# Design review: a nanobody against a putative GntR family regulator

The target is a putative GntR family transcriptional regulator from Actinomycetes.

Target sequence: MDIAIDPLSPVPIYQQIRDRVVEQIAVGRLSRGDALLSVRALATAFGINPATVAKAYEALRAEGFVGANAKSGTFVAGDRDTLRVDADQTAEWRARLTTLLAEGRAKGISPADLTRACSDAIKAFDADPAVVKE

Starting nanobody, numbered sequentially rather than by an antibody scheme: EVQLLESGGGEVQPGGSLRLSCAASGFTFSSYFMSWYRQAPGKQREWVSTITDVGVPFYAESVKGRFTISRDNAKNTLYLQMSSLRAEDTAVYYCAKVNSFGISPRSNRDSWGQGTLVTVKP

Here is the predicted structure of the unmutated complex.
């Protein structure tokens, strides 16, 4: 299921929802202008408090991925084709990436396996069969 | 390969009822949310209804109270019971496997079947 969450995970549910939306934008399944499932619909589907879904959508809005208005509800406001990062945002992102890779290295993942994991993840962004290819 | 085959369309009078079916194969049907979309002549395809993997339904405002989405996971079949039909419900109806948080037709770019035509006479 492409929109699953794990309530037993130590990762907060709102973070899981935010992460899944970001991943779907990265692979091209969500594009600017796409309407999203409502806060109420997702809260009911996942059996969780609507405030938790609202928190996830607010995080996505703050990052430029999602917009909302009274008429249209919640929609994708920015995607991989329309968002751009500045130098400060790039530096912040690189610092987080470095720390994540350092965690893996410190836990014994080899440099070759770290490289392979990154390569596989990047390749997956263009391999999604649900996305129409040119 | 995902395959979706819609059936059950036809002509009805206003106020009439129809039951649409969608036979699904090529994926684990019970693990996915499923949706109905429709496309009226000269218009963009629009979302009608979604049902979760555990059977919780959601509807577009224009059909709420008149349409009922359901599923039979043992038969890999999605249904749409339509009642109190109106002329504006005339459209080709498509079922779709949900692959994203989006309800726009672009957000569900998997295989679409041929659809099933529902005509509500004026």
């Amino acid at each position: 299921m492409d929109i699953a969450i794990d309530p037993l995970s130590p990762v907060p549910i709102y973070q899981q929802i935010r992460d899944r939306v970001v991943e779907q934008i990265a692979v091209g399944r969500l594009s600017r202008g796409d309407a999203l499932l409502s806060v109420r619909a997702l809260a009911t589907a996942f059996g969780i408090n609507p405030a938790t879904v609202a928190k996830a959508y607010e995080a996505l809005r703050a990052e430029g991925f999602v917009g909302a208005n009274a008429k249209s509800g919640t929609f994708v406001a920015g995607d991989r084709d329309t968002l751009r990062v500045d130098a400060d945002q790039t530096a912040e992102w690189r610092a987080r990436l470095t720390t994540l890779l350092a965690e893996g290295r410190a836990k014994g993942i080899s440099p070759a396996d770290l490289t392979r994991a990154c390569s596989d993840a990047i390749k997956a962004f263009d391999a999604d069969p649900a996305v129409v290819k040119e | 390969e995902v395959q979706l085959l819609e059936s059950g369309g036809g002509e009805v009078q206003p106020g009439g009822s129809l039951r649409l079916s969608c036979a699904a194969s090529g994926f684990t049907f019970s693990s996915y949310f499923m949706s109905w979309y429709r496309q009226a002549p000269g218009k963009q395809r629009e979302w009608v209804s979604t049902i979760t993997d555990v059977g919780v339904p959601f509807y577009a405002e224009s059909v709420k109270g008149r349409f009922t989405i359901s599923r039979d996971n043992a038969k890999n079949t999605l249904y749409l019971q339509m009642s109190s039909l109106r002329a504006e419900d005339t459209a080709v109806y498509y079922c779709a496997k949900v692959n994203s948080f989006g309800i726009s037709p672009r957000s569900n770019r998997d295989s679409w079947g041929q659809g099933t035509l529902v005509t509500v006479k004026p």

All structures and binding outcomes here are computed predictions, with no measurements behind them.

## Round 1: F33W+F101W

Variant F33W+F101W has far higher predicted affinity than the starting design, which has no reliable bound pose. In CDR3, W101 lies against the target's I3, I5, I17, R20, V21, Q24, L37, L42 and F46, and its ring NH hydrogen-bonds to the I3 backbone. Its own backbone bonds to target Q24 and to the backbone of L37. In CDR1, W33 rests on target A45 and F46.

Tryptophan plausibly suits the mostly hydrophobic pocket around position 101 because it offers more surface than phenylalanine and adds a hydrogen-bond donor. The changes arrive together, however, so neither earns the credit alone. Both enter the baseline.

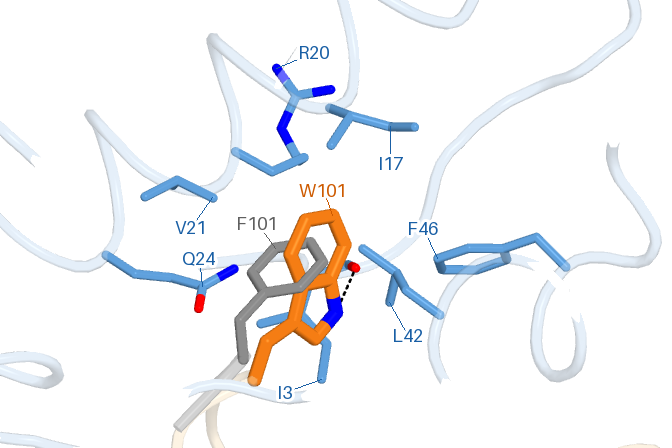
F101W among target I3, I17, R20, V21, Q24, L42 and F46, with the old side chain gray, the new one orange and target residues blue. Throughout, dashed lines are the polar contacts of just the one model drawn; only those that persist from model to model count as bonds in the text.

## Round 2: S104K

The binder is altered by S104K, and its predicted grip on the target loosens sharply. In the baseline, this CDR3 serine sits against target D34 and hydrogen-bonds to the backbone of A35. With lysine, no dependable pose emerges.

A positive charge beside an aspartate looks attractive, but lysine is probably too long to reproduce a small hydroxyl's close approach to the target backbone. S104 stays.

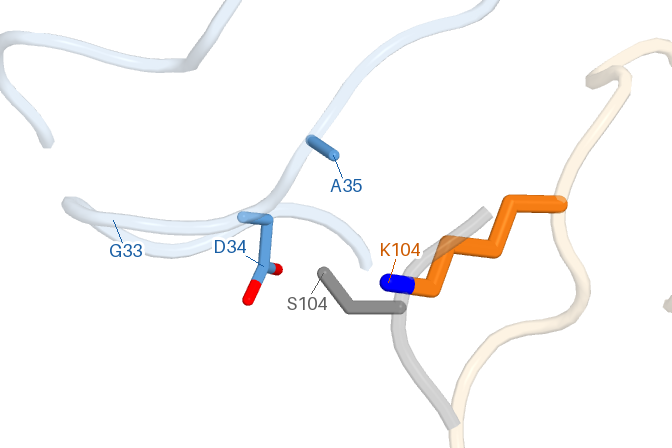
S104K laid onto the baseline pose, beside target G33, D34 and A35.

## Round 3: S100F+I103A

As I read the prediction, S100F+I103A is a large loss for binding. In the baseline's CDR3, S100 touches target L30, while I103 covers target A35 and L37 and pairs backbone to backbone with A35. The variant cannot be placed on the target with confidence.

Phenylalanine may crowd the loop, and alanine may remove useful hydrophobic cover. This round cannot separate those effects, and neither change is kept.

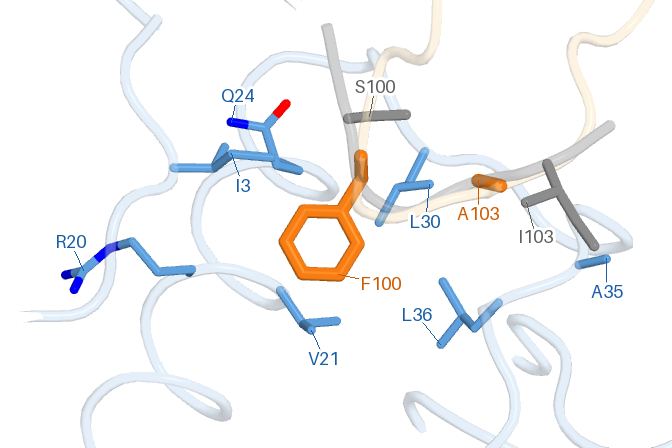
S100F+I103A with target I3, R20, V21, Q24, L30, A35 and L36.

## Round 4: R109G

Binding after R109G is predicted to be much weaker. The CDR3 arginine lies against V132, near the target's C-terminus, and the glycine variant has no well-defined pose.

That seems a heavy price for a modest contact. Glycine also frees the backbone, so a more flexible CDR3 may contribute. The baseline keeps R109.

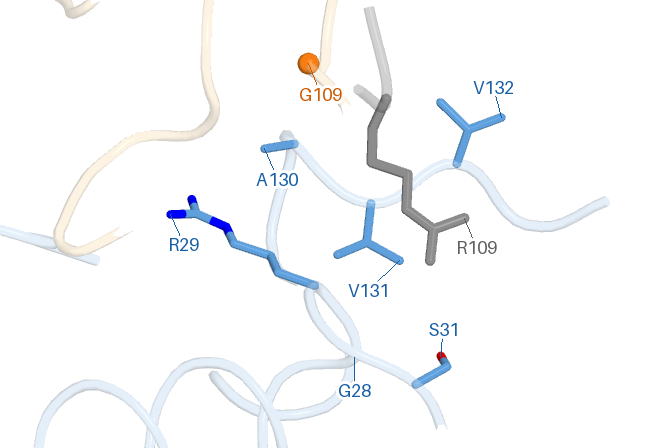
R109G overlaid on the baseline pose, with target G28, R29, S31, A130, V131 and V132.

## Round 5: R106Y

If you make R106Y in this binder, predicted binding drops steeply. R106, in CDR3, lies along target D34, forms a salt bridge with it and hydrogen-bonds to the backbone of target R32. The tyrosine variant yields no trustworthy complex.

Tyrosine can donate a hydrogen bond but has no positive charge to pair with the aspartate, which likely explains much of the loss. R106 stays.

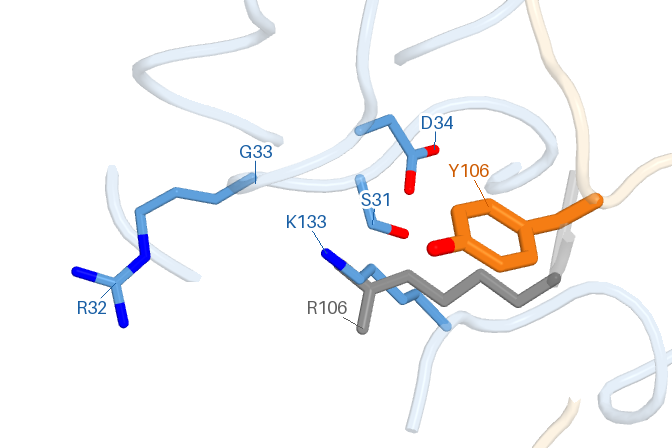
R106Y beside target S31, R32, G33, D34 and K133.

## Round 6: G102F

Variant G102F has lower predicted affinity than the baseline. The CDR3 glycine only grazes target L30, A35 and L36, whereas phenylalanine reaches I3, R20, V21, Q24, L30 and L36, and the pose shifts. Binder W33 picks up target M1, binder N99 pairs with the backbone of target D2, and binder S100 trades target L30 for I3. In CDR2, T52 and V56 lose target A45 and T44, respectively.

The new ring touches residues that line the W101 pocket in the baseline, so it may compete with its neighbour and pull CDR2 out of place. The change is dropped.

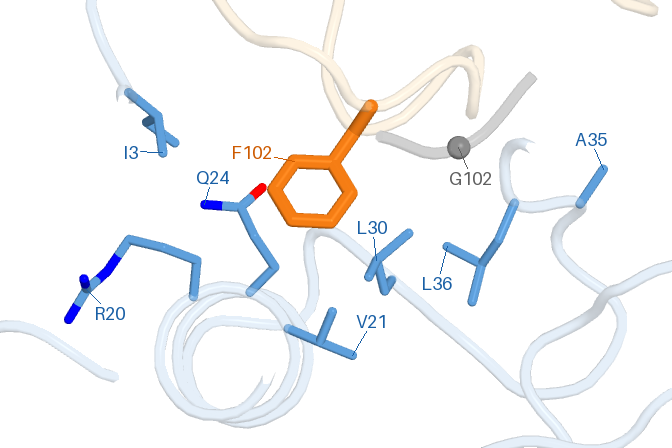
G102F with target I3, R20, V21, Q24, L30, A35 and L36.

## Round 7: W101Y+S104G

The binder is altered by W101Y+S104G, which greatly loosens its modelled grip. Beforehand, W101 fills the target's hydrophobic pocket and bonds to the I3 backbone, while S104 engages target D34 and A35. Afterwards, the binder's position is uncertain.

Tyrosine may fill the pocket less completely, and glycine lacks the serine hydroxyl. Either could account for the result, and the baseline keeps both W101 and S104.

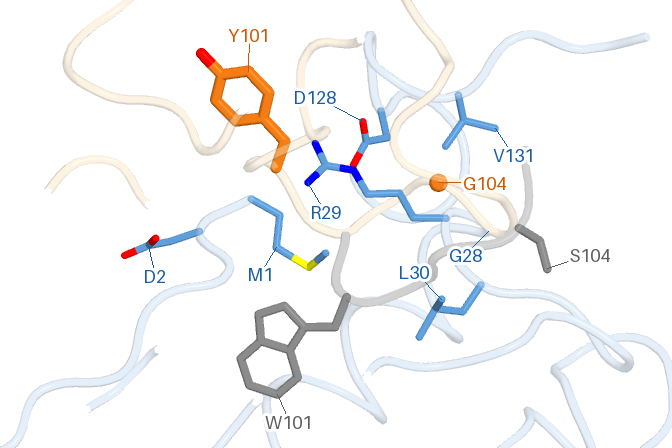
W101Y+S104G laid onto the baseline pose, with target M1, D2, G28, R29, L30, D128 and V131.

## Round 8: G102I

The way I see it, G102I is a large loss for predicted binding. Where glycine hardly meets the target, isoleucine presses on I3, R20, V21, Q24 and L30, and the pose moves again. Binder W33 gains target M1 but loses F46, framework W47 gains target L37, and binder N99 pairs with the backbone of target D2. The CDR2 contacts of T52 and V56 again disappear.

An aromatic and a branched side chain cause similar rearrangements, suggesting that the baseline pose leaves no room for bulk here. G102 stays.

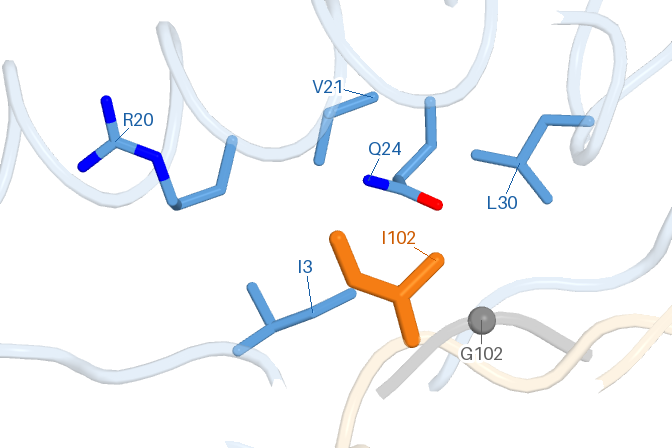
G102I with the old binder laid onto the new pose, beside target I3, R20, V21, Q24 and L30.

## Round 9: V56T

Binding after V56T is computed to be far weaker. V56, in CDR2, rests on T44 in a target helix, and the threonine variant finds no convincing pose.

The two side chains are nearly the same shape, with a hydroxyl replacing a methyl group. This points to a preference for nonpolar surface, although the contact hardly explains so large an effect. V56 is retained.

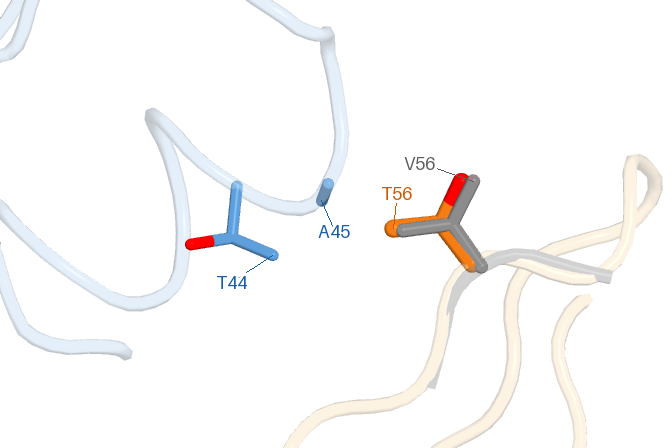
V56T overlaid on the baseline pose, next to target T44 and A45.

## Round 10: V54K

If you make V54K in this binder, predicted binding goes up. Neither valine nor lysine holds a steady target contact at this CDR2 position, and the only difference noted elsewhere is that binder S104 stops leaning on target D34.

The contacts do not explain the gain. Lysine might suit an exposed site better or contribute a longer-range charge effect. V54K joins the baseline.

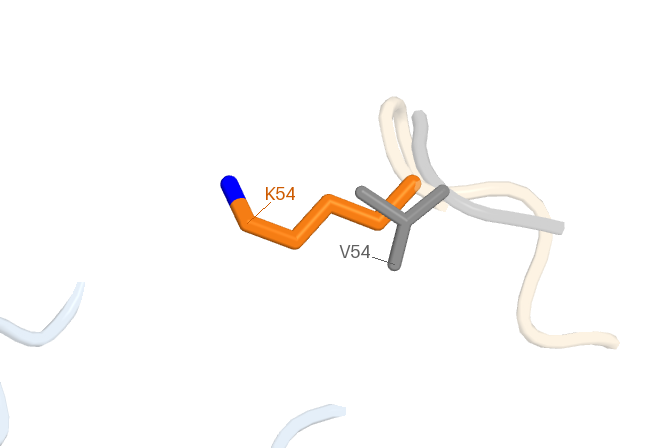
V54K, with no target residue near enough to be drawn.

## Round 11: N108Y

Variant N108Y has far lower predicted affinity than the new baseline. N108, in CDR3, makes no lasting contact with the target, yet tyrosine here leaves the complex without a reliable pose.

No lost contact accounts for this. Asparagine may help shape the loop, or the larger ring may disturb its neighbours. The change is dropped.

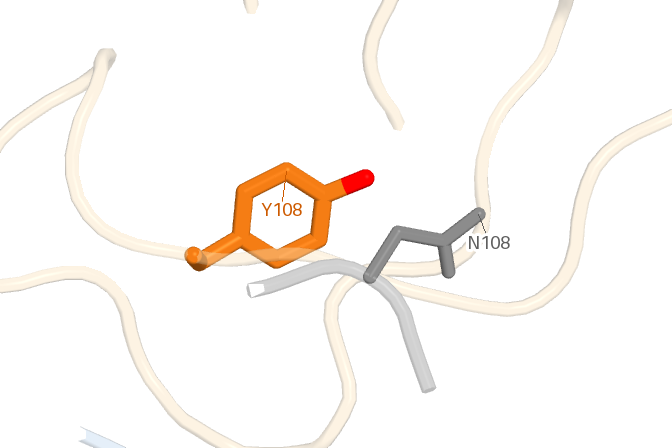
N108Y laid onto the baseline pose, with no target residue within drawing distance.

## Round 12: F58M+R109L

The binder is altered by F58M+R109L, and its expected grip becomes much looser. In the baseline, F58 of CDR2 contacts target L37, A41 and A45, while R109 now bonds to the backbone of target G28 and lies against A130 and V131. The variant has no clear placement.

Leucine cannot make arginine's side-chain hydrogen bond, and round 4 makes position 109 a suspect. Methionine is not tested alone, though, so the cause remains open. Neither change is kept.

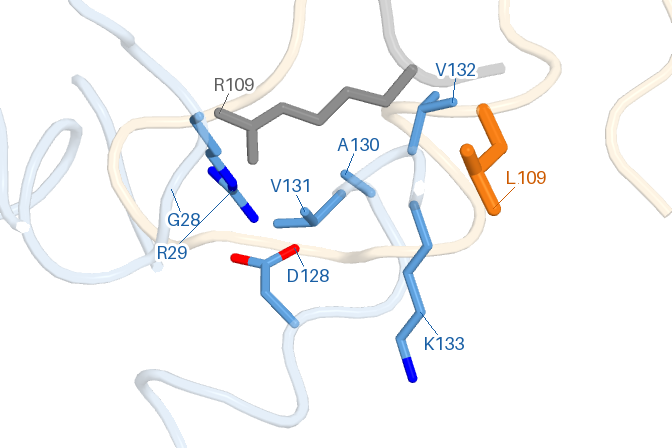
R109L overlaid on the baseline pose, with target G28, R29, D128 and A130 through K133.

## Round 13: F58V

As I read the prediction, F58V is a gain for binding. Valine keeps phenylalanine's contacts with target A41 and A45, gives up L37 and adds T44. Framework W47 takes up the contact with target L37, binder V56 reaches target A45, and binder S100 reaches target Q24.

A compact hydrophobic side chain may let CDR2 settle more closely on the target helix, helping neighbouring residues engage. F58V joins the baseline.

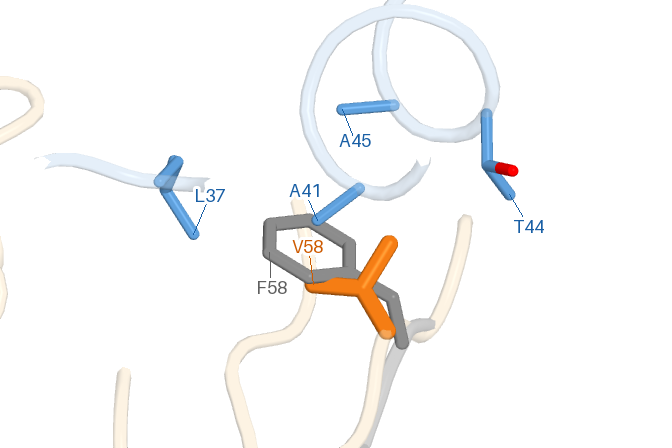
F58V against target L37, A41, T44 and A45.

## Round 14: V56I

Predicted binding after V56I is about the same. Isoleucine covers target T44 and A45 just as valine does, and binder R109 gains a hydrogen bond to target S31.

Taken with V56T, this suggests that position 56 needs nonpolar character and tolerates an extra carbon without profiting from it. The baseline keeps valine.

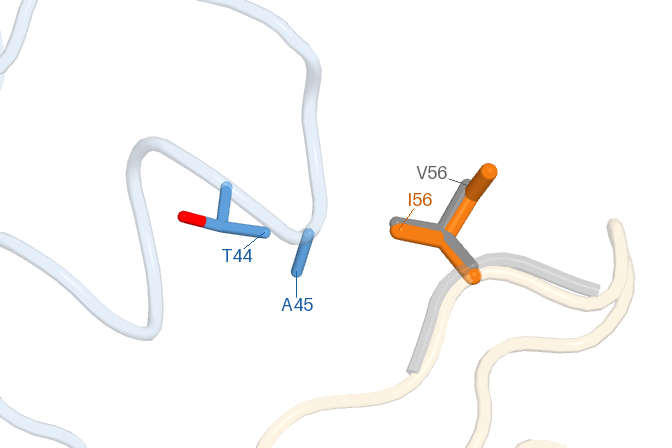
V56I beside target T44 and A45.

## Round 15: R109G

If you make R109G in the current baseline, predicted binding falls sharply. Arginine rests on target A130, while glycine merely brushes target R29. This time a pose is available, and it shows losses elsewhere: binder V56 leaves target A45, binder S100 leaves target L30, and the backbone of binder N99 loses its bond to target R29.

These wider effects support the idea that R109 helps hold CDR3 in its binding shape. It stays.

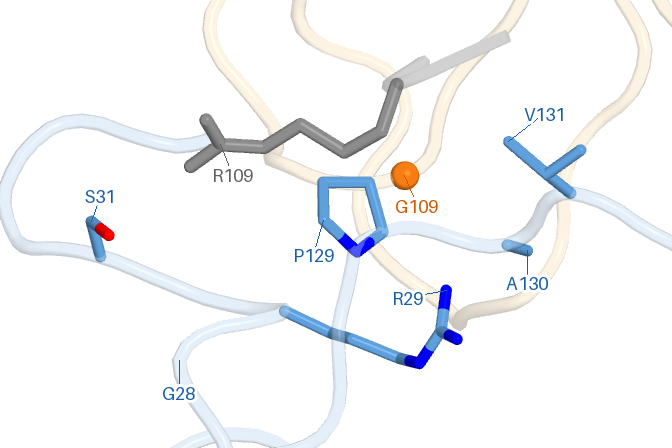
R109G with target G28, R29, S31, P129, A130 and V131.

## Round 16: S100K

Variant S100K has far lower predicted affinity than the baseline. Serine fits against target Q24 and L30, whereas lysine only skims A4 and L37. Binder N99 gains a hydrogen bond to target Q24 but loses its backbone bond to R29. Binder V56 loses target A45, and W101 loses its bond to the target's I3 backbone.

The long, charged side chain probably does not fit the serine's space and disturbs W101 next door. A size limit would also be consistent with round 3. S100 stays.

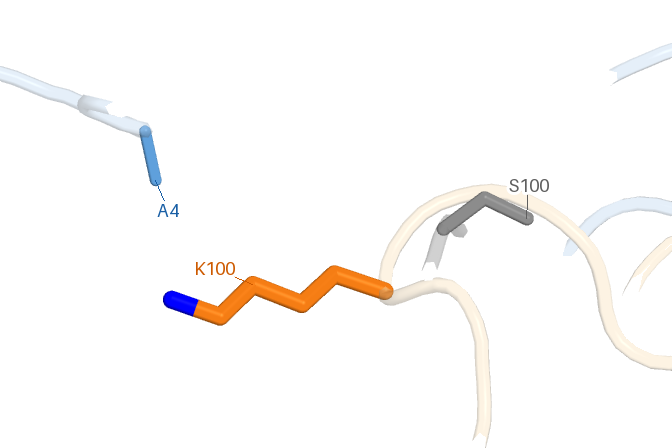
S100K with the old binder laid onto the new pose, beside target A4.

## Final design: F33W+V54K+F58V+F101W

The best design carries F33W+V54K+F58V+F101W. It is predicted to bind far better than the start, and its interface is modelled with confidence.

Final sequence: EVQLLESGGGEVQPGGSLRLSCAASGFTFSSYWMSWYRQAPGKQREWVSTITDKGVPVYAESVKGRFTISRDNAKNTLYLQMSSLRAEDTAVYYCAKVNSWGISPRSNRDSWGQGTLVTVKP

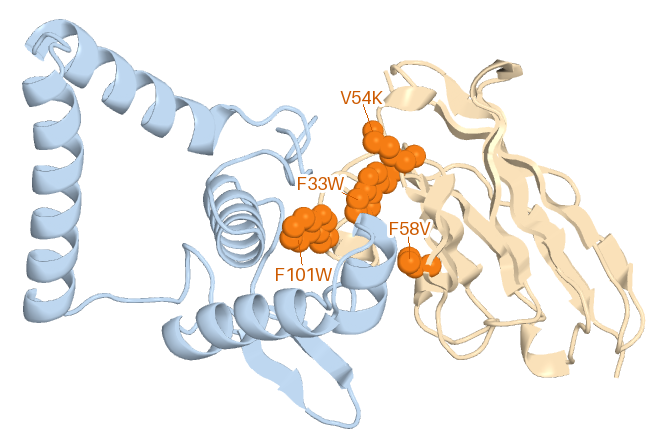
The whole final complex, with the target pale blue, the binder pale orange and the side chains that differ from the start as orange spheres.

## What this target wants from a binder

The predictions favor an interface centred on CDR3, with tryptophan at binder position 101 in the pocket formed by target I3, I17, R20, V21, Q24, L37, L42 and F46. W33 covers neighbouring target I3, A45 and F46, although the two tryptophans are only shown to help as a pair. Beside W101, the small residues S100 and G102 are preferred.

Further along the loop, the favored design has hydrophobic I103 over target A35 to L37, the small hydroxyl of S104 at the A35 backbone, and positively charged R106 against target D34, which binder S107 also hydrogen-bonds. In CDR2, the predictions favor compact nonpolar side chains against target A41, T44 and A45: valine at 58, and valine or isoleucine at 56. Lysine is preferred to valine at binder position 54, for reasons the contacts do not reveal.

On the binder, the predictions argue against bulk at 100 and 102, lysine at 104, loss of the charge at 106 and a polar group at 56. They also favor keeping N108 and R109, which appear to matter more than their sparse target contacts suggest.